Engineer: The target is a phosphoribosyltransferase family protein from Propionibacteriales.

Target sequence: MTPFRAWPDPRPPGLPPPTAAAPYAGELRSLILAHKEQARYALAKPLGQVLATAVRTALGDRRAGWLCPVPSAPATVRQRGHDPLRRITKAAVRSLRRQGIDARLADALRVVRRPDDQAGLSAERRTANLDGAFGPRSRWAETLMDQPLLLVDDVITTGSTLSEACRALDSRGIPVLGCAVLAATQRLSPSGS

Starting minibinder: SKAIEEADKAAQKAKKEIQKLVKKAEKEIKKKYGNKLDEDQVEEILKKEAKDYLKKLIKKAKSKEAKEALFALFQNYGDNDDDEEIEKYLDSQ

Here is the predicted structure of the unmutated complex.
């Protein structure tokens, strides 16, 4: 299983180069869902090892890098009882460090809370506010200024989430080297360009 | 694998106990502070409760697979420094 460049078609504007570890299919899809929805926590280690292969490919010859997972809202984490993507990302950090790569987690994004809709906001406007919903955590700007940073997600589909995450970091001048994901949906063109 | 399934059961049991501890801690916070703490302050107190509980369980766990599953659950609450502390412990086992 070899990581590959997973550009969506059409490519969203501003999406940094995405690397996926595997297609979103078969047992990998089942493992991602079991970890995420059924809280199979022991799967974090093998999923982290899979993610680490995409990270290594995206880092190239670099021996250090920061991994910034797409955030979940704190209330969702409390209700769900875990933060699956953040956990897999931490497991990848650990795997990479055991391989001699100085990887670290950067919680550099937050979900921007929208107001409750007592003001009569339509469902469409509430959804749009949630969809536009990432902001940077400004305390990370100095730390990340001169460092390789990869955005991390479990599955890339349209790339819209990662494109929005990159825009939020870019608003504070935080450069993004690329993205690393466990899996890509739909057959994308092979990274043969 | 059977070892991973047993480790998941340990983590699921710990998650249920954390949910109970968190619910109890939320009630105690409301009694002591009313609504004077904001959501982030409450969340930090609750994270500390979960971290302290999980550190004890990780040390007590008998298998490496159970320690790893509990550490995966711990990572919901810990920062980089917390994680490095537990990683060093696990690597020494």
């Amino acid at each position: 299983m070899t990581p590959f460049r997973a550009w969506p078609d059409p490519r969203p504007p501003g999406l940094p180069p995405p690397t996926a570890a595997a297609p979103y299919a078969g047992e990998l899809r089942s493992l991602i869902l079991a970890h995420k929805e059924q809280a199979r926590y022991a799967l974090a280690k093998p999923l982290g090892q899979v993610l680490a292969t995409a990270v290594r490919t995206a880092l190239g010859d670099r021996r250090a890098g920061w991994l910034c997972p797409v955030p979940s809202a704190p209330a969702t984490v409390r209700q769900r009882g875990h933060d699956p993507l953040r956990r897999i990302t931490k497991a990848a950090v650990r795997s990479l460090r055991r391989q001699g790569i100085d990887a670290r987690l950067a919680d550099a994004l937050r979900v921007v809370r929208r107001p409750d809709d007592q003001a009569g906001l339509s469902a469409e406007r509430r959804t749009a506010n949630l969809d536009g919903a990432f902001g940077p955590r400004s305390r990370w700007a100095e730390t990340l200024m001169d460092q390789p940073l990869l955005l991390v997600d479990d599955v890339i589909t349209t790339g819209s989430t990662l494109s929005e995450a990159c825009r939020a970091l870019d608003s504070r001048g935080i450069p993004v080297l690329g993205c690393a994901v466990l899996a890509a949906t739909q057959r994308l063109s092979p990274s043969g360009s | 694998s059977k070892a991973i399934e047993e480790a998941d059961k340990a983590a699921q049991k710990a998650k249920k106990e954390i949910q109970k501890l968190v619910k109890k801690a939320e009630k105690e916070i409301k009694k002591k502070y009313g609504n004077k703490l904001d959501e982030d302050q409450v969340e930090e107190i609750l994270k500390k409760e979960a971290k302290d509980y999980l550190k004890k369980l990780i040390k007590k766990a008998k298998s490496k697979e159970a320690k790893e599953a509990l550490f995966a659950l711990f990572q919901n609450y810990g920062d980089n420094d917390d994680d490095e502390e537990i990683e060093k412990y696990l690597d020494s086992q």

Analyst: All structures and binding outcomes here are computed predictions, with nothing measured.

Engineer: The first trial puts glutamine in place of the binder's Glu39, on helix 2, and tryptophan in place of its Asp83, on helix 4. Where does it land relative to the parent, our best design so far?

Analyst: Below it, as predicted. Neither design has a reliable placement on the target, so contacts cannot explain the drop. Both swaps are left behind.

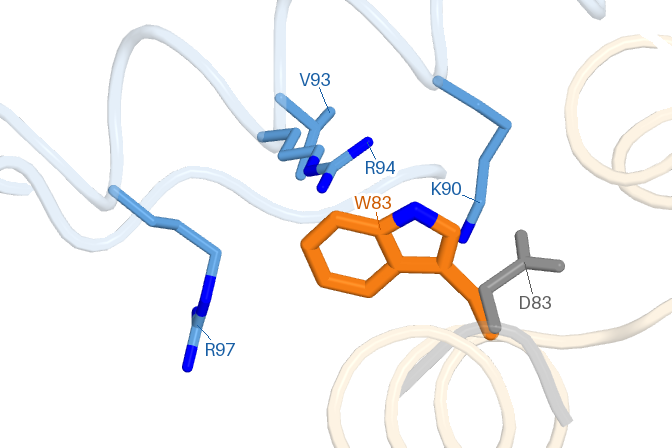
Tryptophan in place of binder Asp83 near target Lys90, Val93, Arg94 and Arg97, with the old side chain gray, the new one orange and target residues blue. These views use one predicted model apiece and draw its polar contacts as dashes; only those that persist from model to model count as bonds in the text.

Engineer: Would glutamine in place of Glu43, on helix 2, be worth keeping?

Analyst: Not especially; predicted binding hardly changes. Placement stays uncertain with or without the charge, and the parent stands.

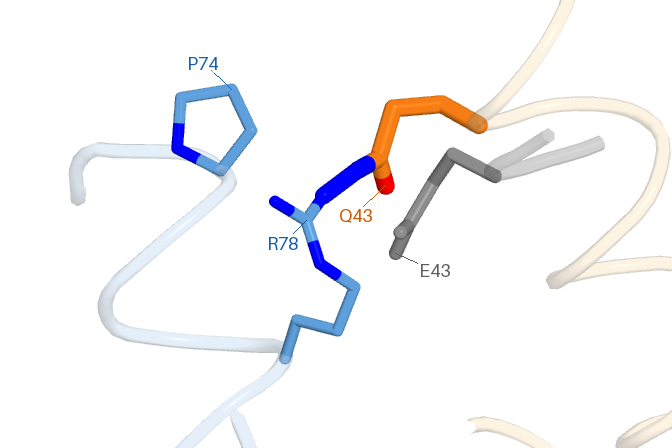
Glutamine in place of binder Glu43, with target Pro74 and Arg78.

Engineer: Leucine in place of Ile4, on helix 1, and glutamine in place of Glu84, on helix 4: gain, loss or wash?

Analyst: A predicted wash. There are still no dependable contacts to compare, and neither swap is kept.

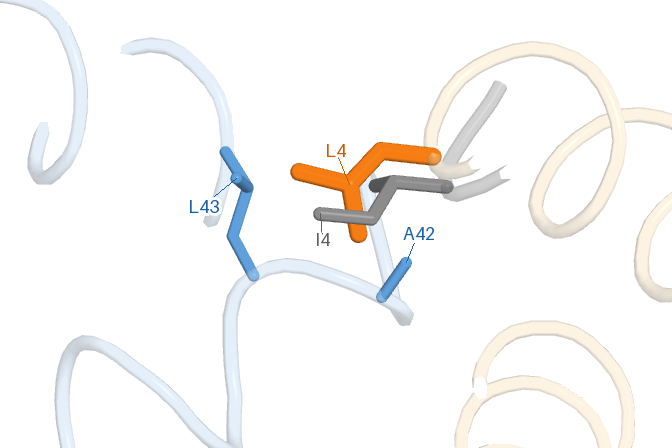
Leucine in place of binder Ile4, with target Ala42 and Leu43.

Engineer: Does glycine in place of Ala72, on helix 3, do anything to binding?

Analyst: Not really; it is modelled as neutral. The binder remains unsettled, and alanine stays.

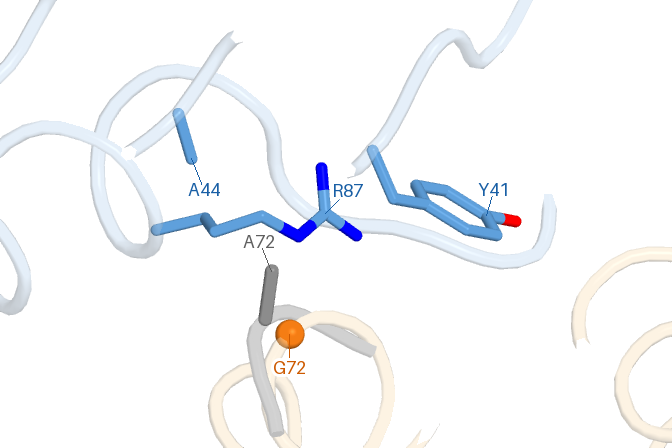
Glycine in place of binder Ala72, with target Tyr41, Ala44 and Arg87.

Engineer: Where does aspartate in place of Asn76, also on helix 3, land?

Analyst: Far above the parent in predicted binding, and it becomes the new parent. The binder now has a credible position, with Asp76 forming a salt bridge to target Arg87. Aspartate adds negative charge at almost the same size as asparagine, and that charge at that reach probably anchors the helix on this arginine-rich surface.

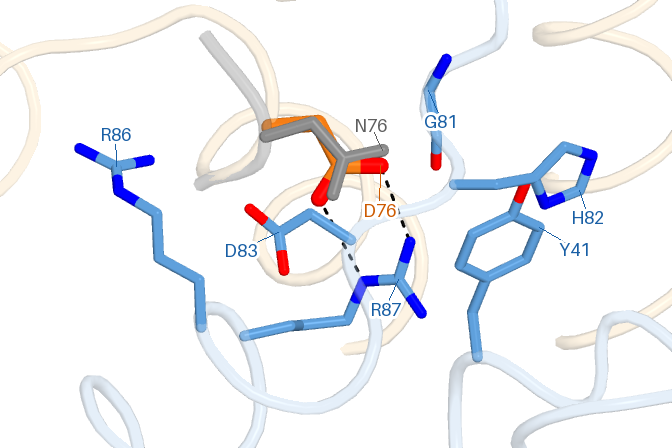
Aspartate in place of binder Asn76, with target Tyr41, Asp83, Arg86 and Arg87.

Engineer: On helix 1, Gln12 hydrogen-bonds to the backbone of target Gln38 and Ala39 and rests against Ala39 and Tyr41. Would serine in its place be worth keeping?

Analyst: No, predicted binding declines. Serine only grazes Ala39 and Tyr41. Losing the hydrogen bonds may matter in this parent, but new contacts appear elsewhere, so the cause is uncertain. Gln12 stays.

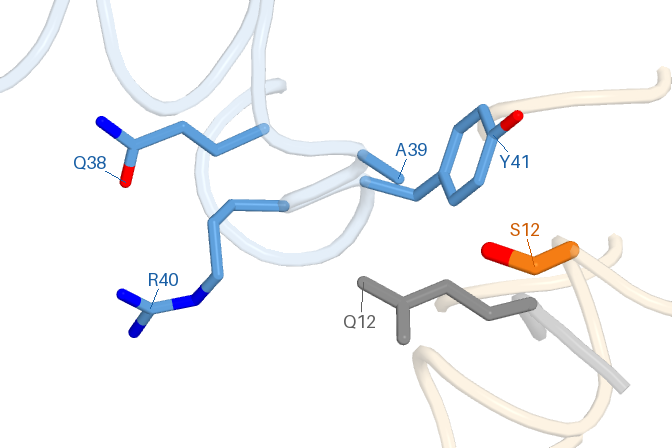
Serine in place of binder Gln12, with target Gln38, Ala39, Arg40 and Tyr41.

Engineer: Next is arginine in place of that Gln12, with methionine in place of Gln75. On helix 3, Gln75 lies against target Lys90, and its backbone hydrogen-bonds to Arg86 and Lys90. Gain, loss or wash?

Analyst: A predicted gain, and both carry forward. Arg12 leans on target Ala39 and Tyr41 without the earlier hydrogen bonds. Met75 keeps the backbone bond to Lys90 and lies against Arg87 as well. Methionine may suit the greasy stems of those basic side chains, though neither swap can take sole credit.

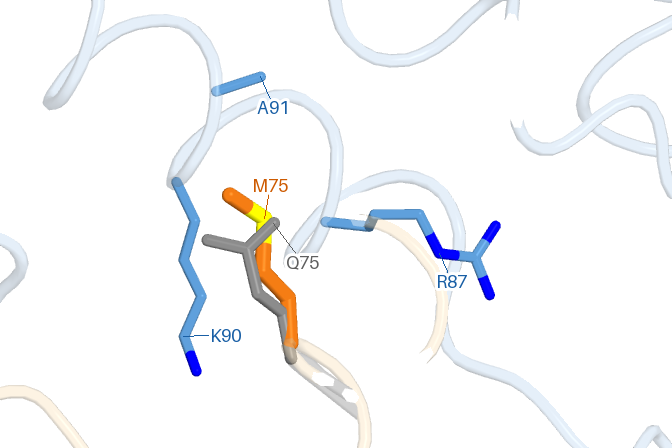
Methionine in place of binder Gln75, with target Arg87, Lys90 and Ala91.

Engineer: Asp8, on helix 1, touches target Arg40 and Ala42, forms a salt bridge with Arg40 and hydrogen-bonds to the backbone of Tyr41 and Ala42. Does tyrosine in its place do anything?

Analyst: Yes, it greatly weakens predicted binding and is dropped. Tyr8 merely rests on Arg40, and the binder also loses salt bridges from Glu68 and Glu84, while gaining one from Glu87. A bulky neutral ring probably cannot replace a carboxylate that accepts hydrogen bonds from backbone NH groups.

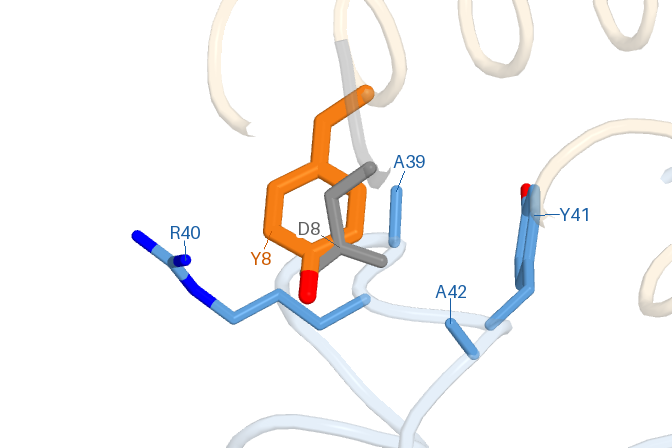
Tyrosine in place of binder Asp8, with target Ala39, Arg40, Tyr41 and Ala42.

Engineer: Now asparagine in place of Lys15, which touches target Gly81 from helix 1, and leucine in place of Glu49, which has no steady target contact from helix 2. Where does that land?

Analyst: Above the parent in the prediction, so both stay. Asn15 hydrogen-bonds to the backbone of target Arg80, and binder Gln19 settles against Gln79 and Arg80. Leu49 makes no lasting contact either. A short neutral side chain may suit this basic loop better than lysine, but the swaps are not separated.

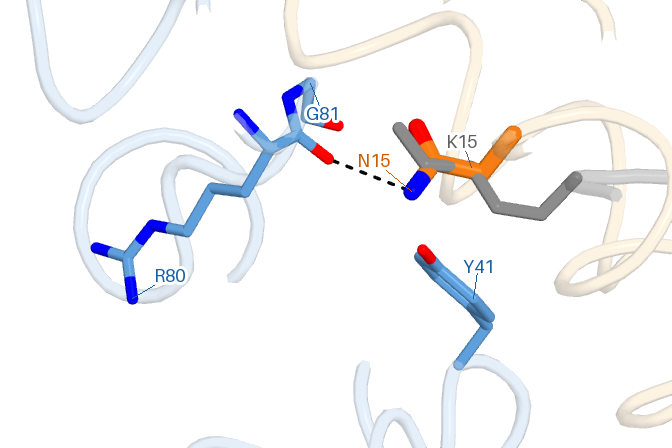
Asparagine in place of binder Lys15, with target Tyr41, Arg80 and Gly81.

Engineer: Glu26, on helix 1, just brushes target Arg78. Would arginine in its place be worth keeping?

Analyst: Not especially; predicted binding is about level, and Glu26 stays. Arg26 puts like charges close together, and binder Asn15 and Gln19 lose contacts with the target loop. The contacts don't explain why this costs so little.

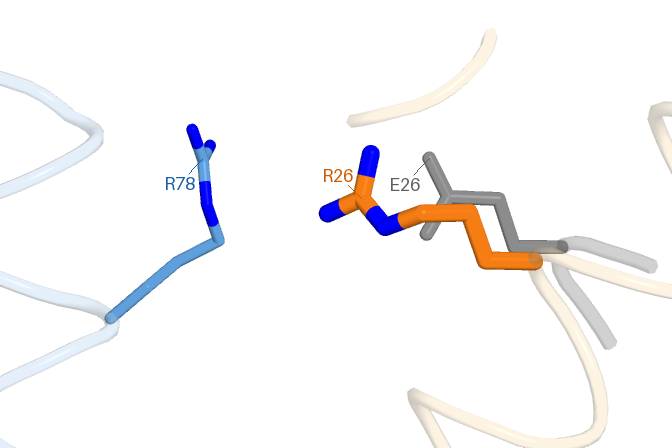
Arginine in place of binder Glu26, with target Arg78.

Engineer: Glutamate in place of Asp8, with its salt bridge to target Arg40 and bonds to the Tyr41 and Ala42 backbone: gain, loss or wash?

Analyst: A computed wash, so aspartate remains. Glu8 preserves all those interactions. Set beside tyrosine, this suggests the site wants a carboxylate and tolerates either length.

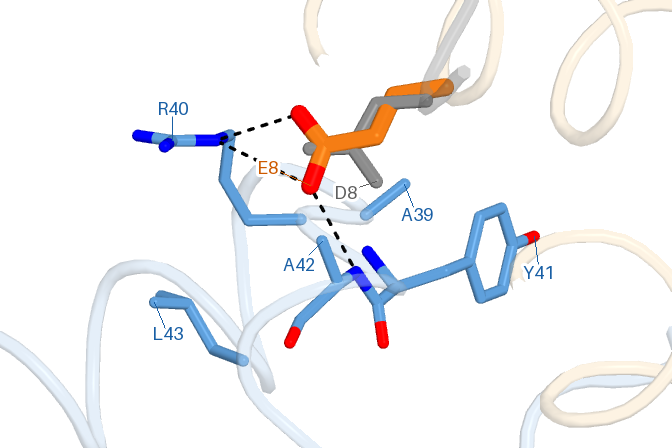
Glutamate in place of binder Asp8, with target Arg40, Tyr41 and Ala42.

Engineer: Ile4 grazes target Ala42, and Glu68, on helix 3, forms a salt bridge with target Arg94. Does leucine in place of each do anything?

Analyst: Yes, it weakens predicted binding, and neither is kept. Leu4 grazes Ala42 as before, while Leu68 has no steady partner. Binder Asn15 and Asp83 also lose contacts. The missing salt bridge is the likelier cause, though it is not isolated.

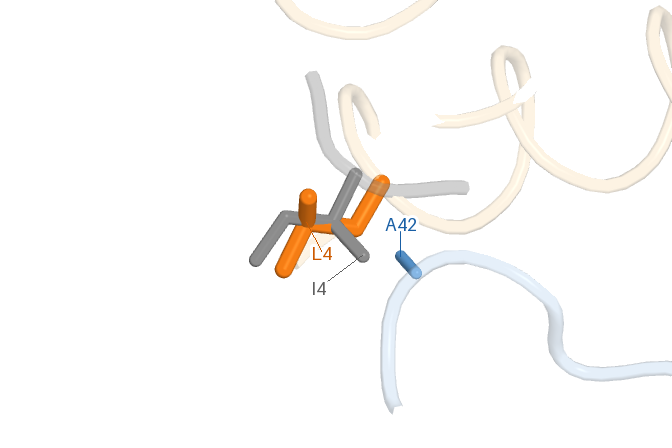
Leucine in place of binder Ile4, with target Ala42.

Engineer: The binder's Asp83 rests against target Lys90 and forms a salt bridge with it. Where does threonine in its place land?

Analyst: Far above the parent in predicted binding, and it carries forward. Thr83 stays against Lys90 and hydrogen-bonds to it, as binder Asn80 now does. Binder Glu43 switches from target Arg78 to Arg137, which binder Asp40 also engages, while the backbones of binder Met75 and Gly78 release Lys90. The benefit may come from this wider reseating, so a salt bridge is not automatically the best option.

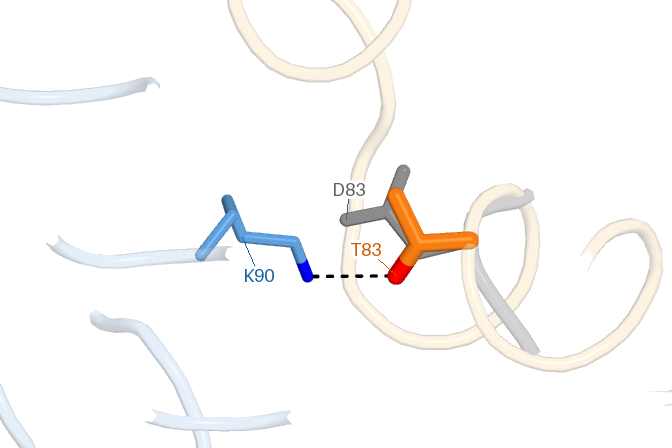
Threonine in place of binder Asp83, with target Lys90.

Engineer: Would lysine in place of Glu43, now paired with target Arg137, be worth keeping?

Analyst: No, predicted binding falls sharply. Lys43 brings positive charge close to Arg137, and the salt bridges from binder Asp40 to Arg137 and Glu26 to Arg78 also go. Repulsion probably dislodges this edge. The earlier glutamine was neutral, but it carried no charge and sat in an unsettled binder.

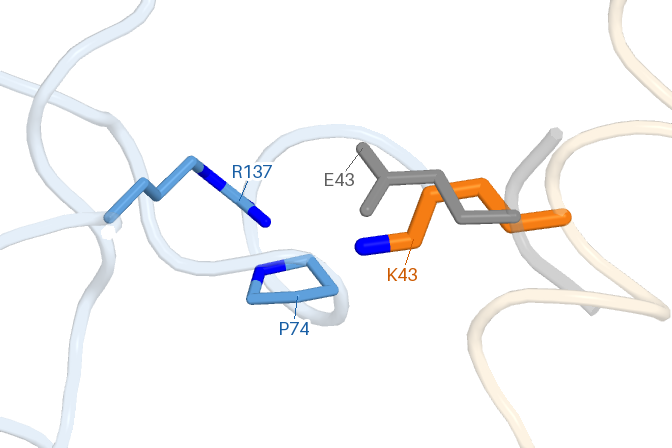
Lysine in place of binder Glu43, with target Pro74 and Arg137.

Engineer: Next, glutamine in place of Met75 and alanine in place of Asp76. Met75 lies against target Arg87, Lys90 and Ala91, with a backbone bond to Arg86. Asp76 pairs with Arg87 and hydrogen-bonds to the backbone of target Asp83. Gain, loss or wash?

Analyst: A large predicted loss, so the parent stands. The binder no longer has a dependable placement. An earlier parent docked with Gln75, which points toward losing Asp76, although both changed here.

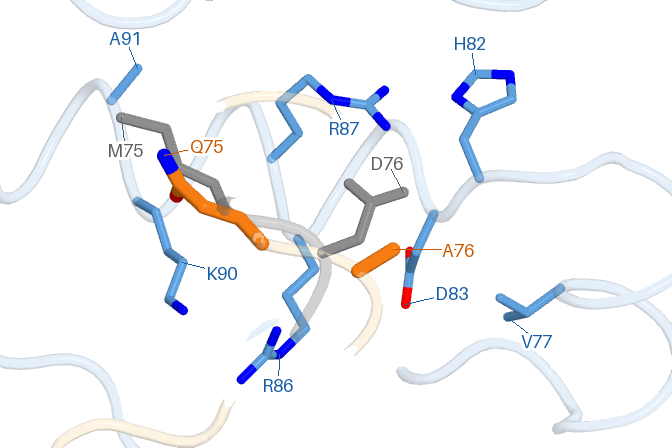
Glutamine in place of binder Met75 and alanine in place of Asp76, with target Asp83, Arg86, Arg87, Lys90 and Ala91.

Engineer: Ala72 sits against target Tyr41 and Arg87. Does serine in its place, with valine in place of that same Met75, do anything?

Analyst: Yes, predicted binding weakens, and both are dropped. Ser72 gains a hydrogen bond to the Tyr41 backbone but leaves Arg87. Val75 touches Arg86, Arg87 and Lys90 but misses Ala91. New packing appears elsewhere, yet the salt bridges to Arg137 vanish. The pair may shift how the binder sits, with neither swap singled out.

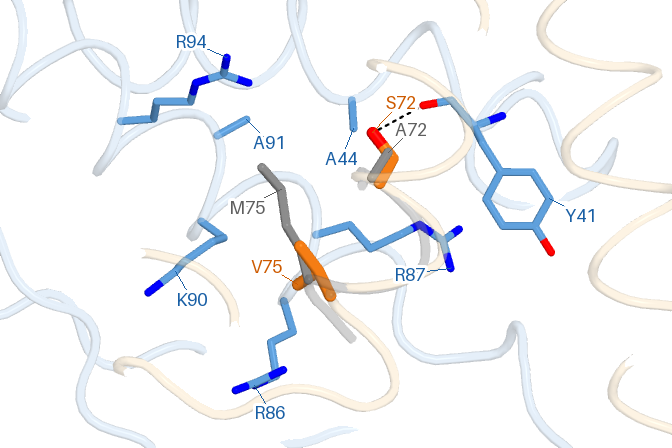
Serine in place of binder Ala72 and valine in place of Met75, with target Tyr41, Arg86, Arg87, Lys90 and Ala91.

Engineer: Arg12 now hydrogen-bonds to the backbone of target Ala39 and leans on Ala39 and Tyr41. Where does alanine in its place land?

Analyst: On par in the prediction, and arginine stays. Ala12 hardly reaches either residue. A long side chain thus seems dispensable in this parent, and size alone cannot explain serine's earlier decline.

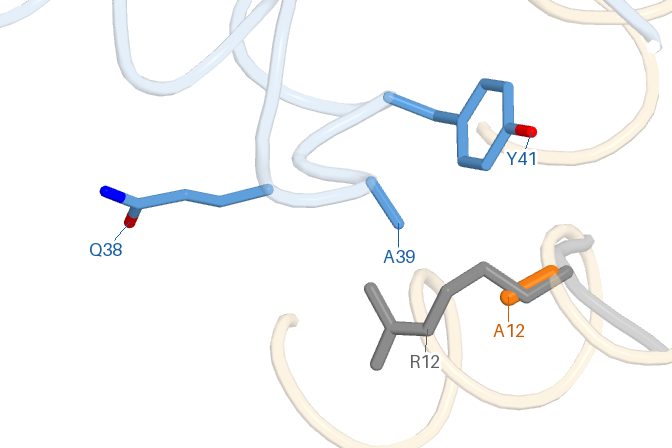
Alanine in place of binder Arg12, with target Gln38, Ala39 and Tyr41.

Engineer: Would glutamate in place of Asp76, the partner of target Arg87 and the target Asp83 backbone, be worth keeping?

Analyst: No, predicted binding declines steeply. Glu76 keeps both interactions and adds contacts with target His82 and Arg86, so the contacts don't explain it. Perhaps the extra methylene strains a snug fit.

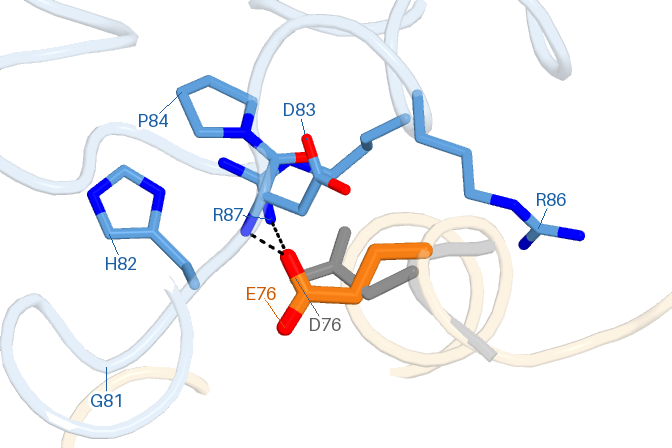
Glutamate in place of binder Asp76, with target His82, Asp83, Arg86 and Arg87.

Engineer: Which design is best overall?

Analyst: The one carrying Arg12, Asn15, Leu49, Met75, Asp76 and Thr83. It has a confidently modelled interface and far better predicted binding than the start.

Final sequence: SKAIEEADKAARKANKEIQKLVKKAEKEIKKKYGNKLDEDQVEEILKKLAKDYLKKLIKKAKSKEAKEALFALFMDYGDNDDTEEIEKYLDSQ

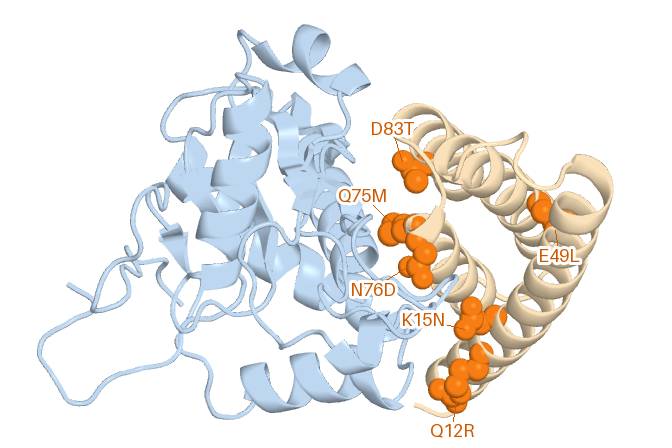
The final complex, with the target pale blue, the binder pale orange and side chains that differ from the start as orange spheres.

Engineer: What does this target want from a binder?

Analyst: The predictions favor an acidic face with a closely fitted center. Binder position 76 needs aspartate specifically, facing target Arg87. Beside it, Ala72 against target Tyr41 and Met75 across Arg87, Lys90 and Ala91 supply nonpolar packing. Position 8 takes either acid at the backbone of target Tyr41 and Ala42, and position 83 does better with threonine than aspartate against Lys90. Around these, the models favor acids at 40 and 43 for target Arg137, and probably at 68 for Arg94, while positions 12 and 26 are more forgiving. They argue against tyrosine at 8, positive charge at 43, shortening Met75 while making 72 polar, and lengthening or neutralizing Asp76.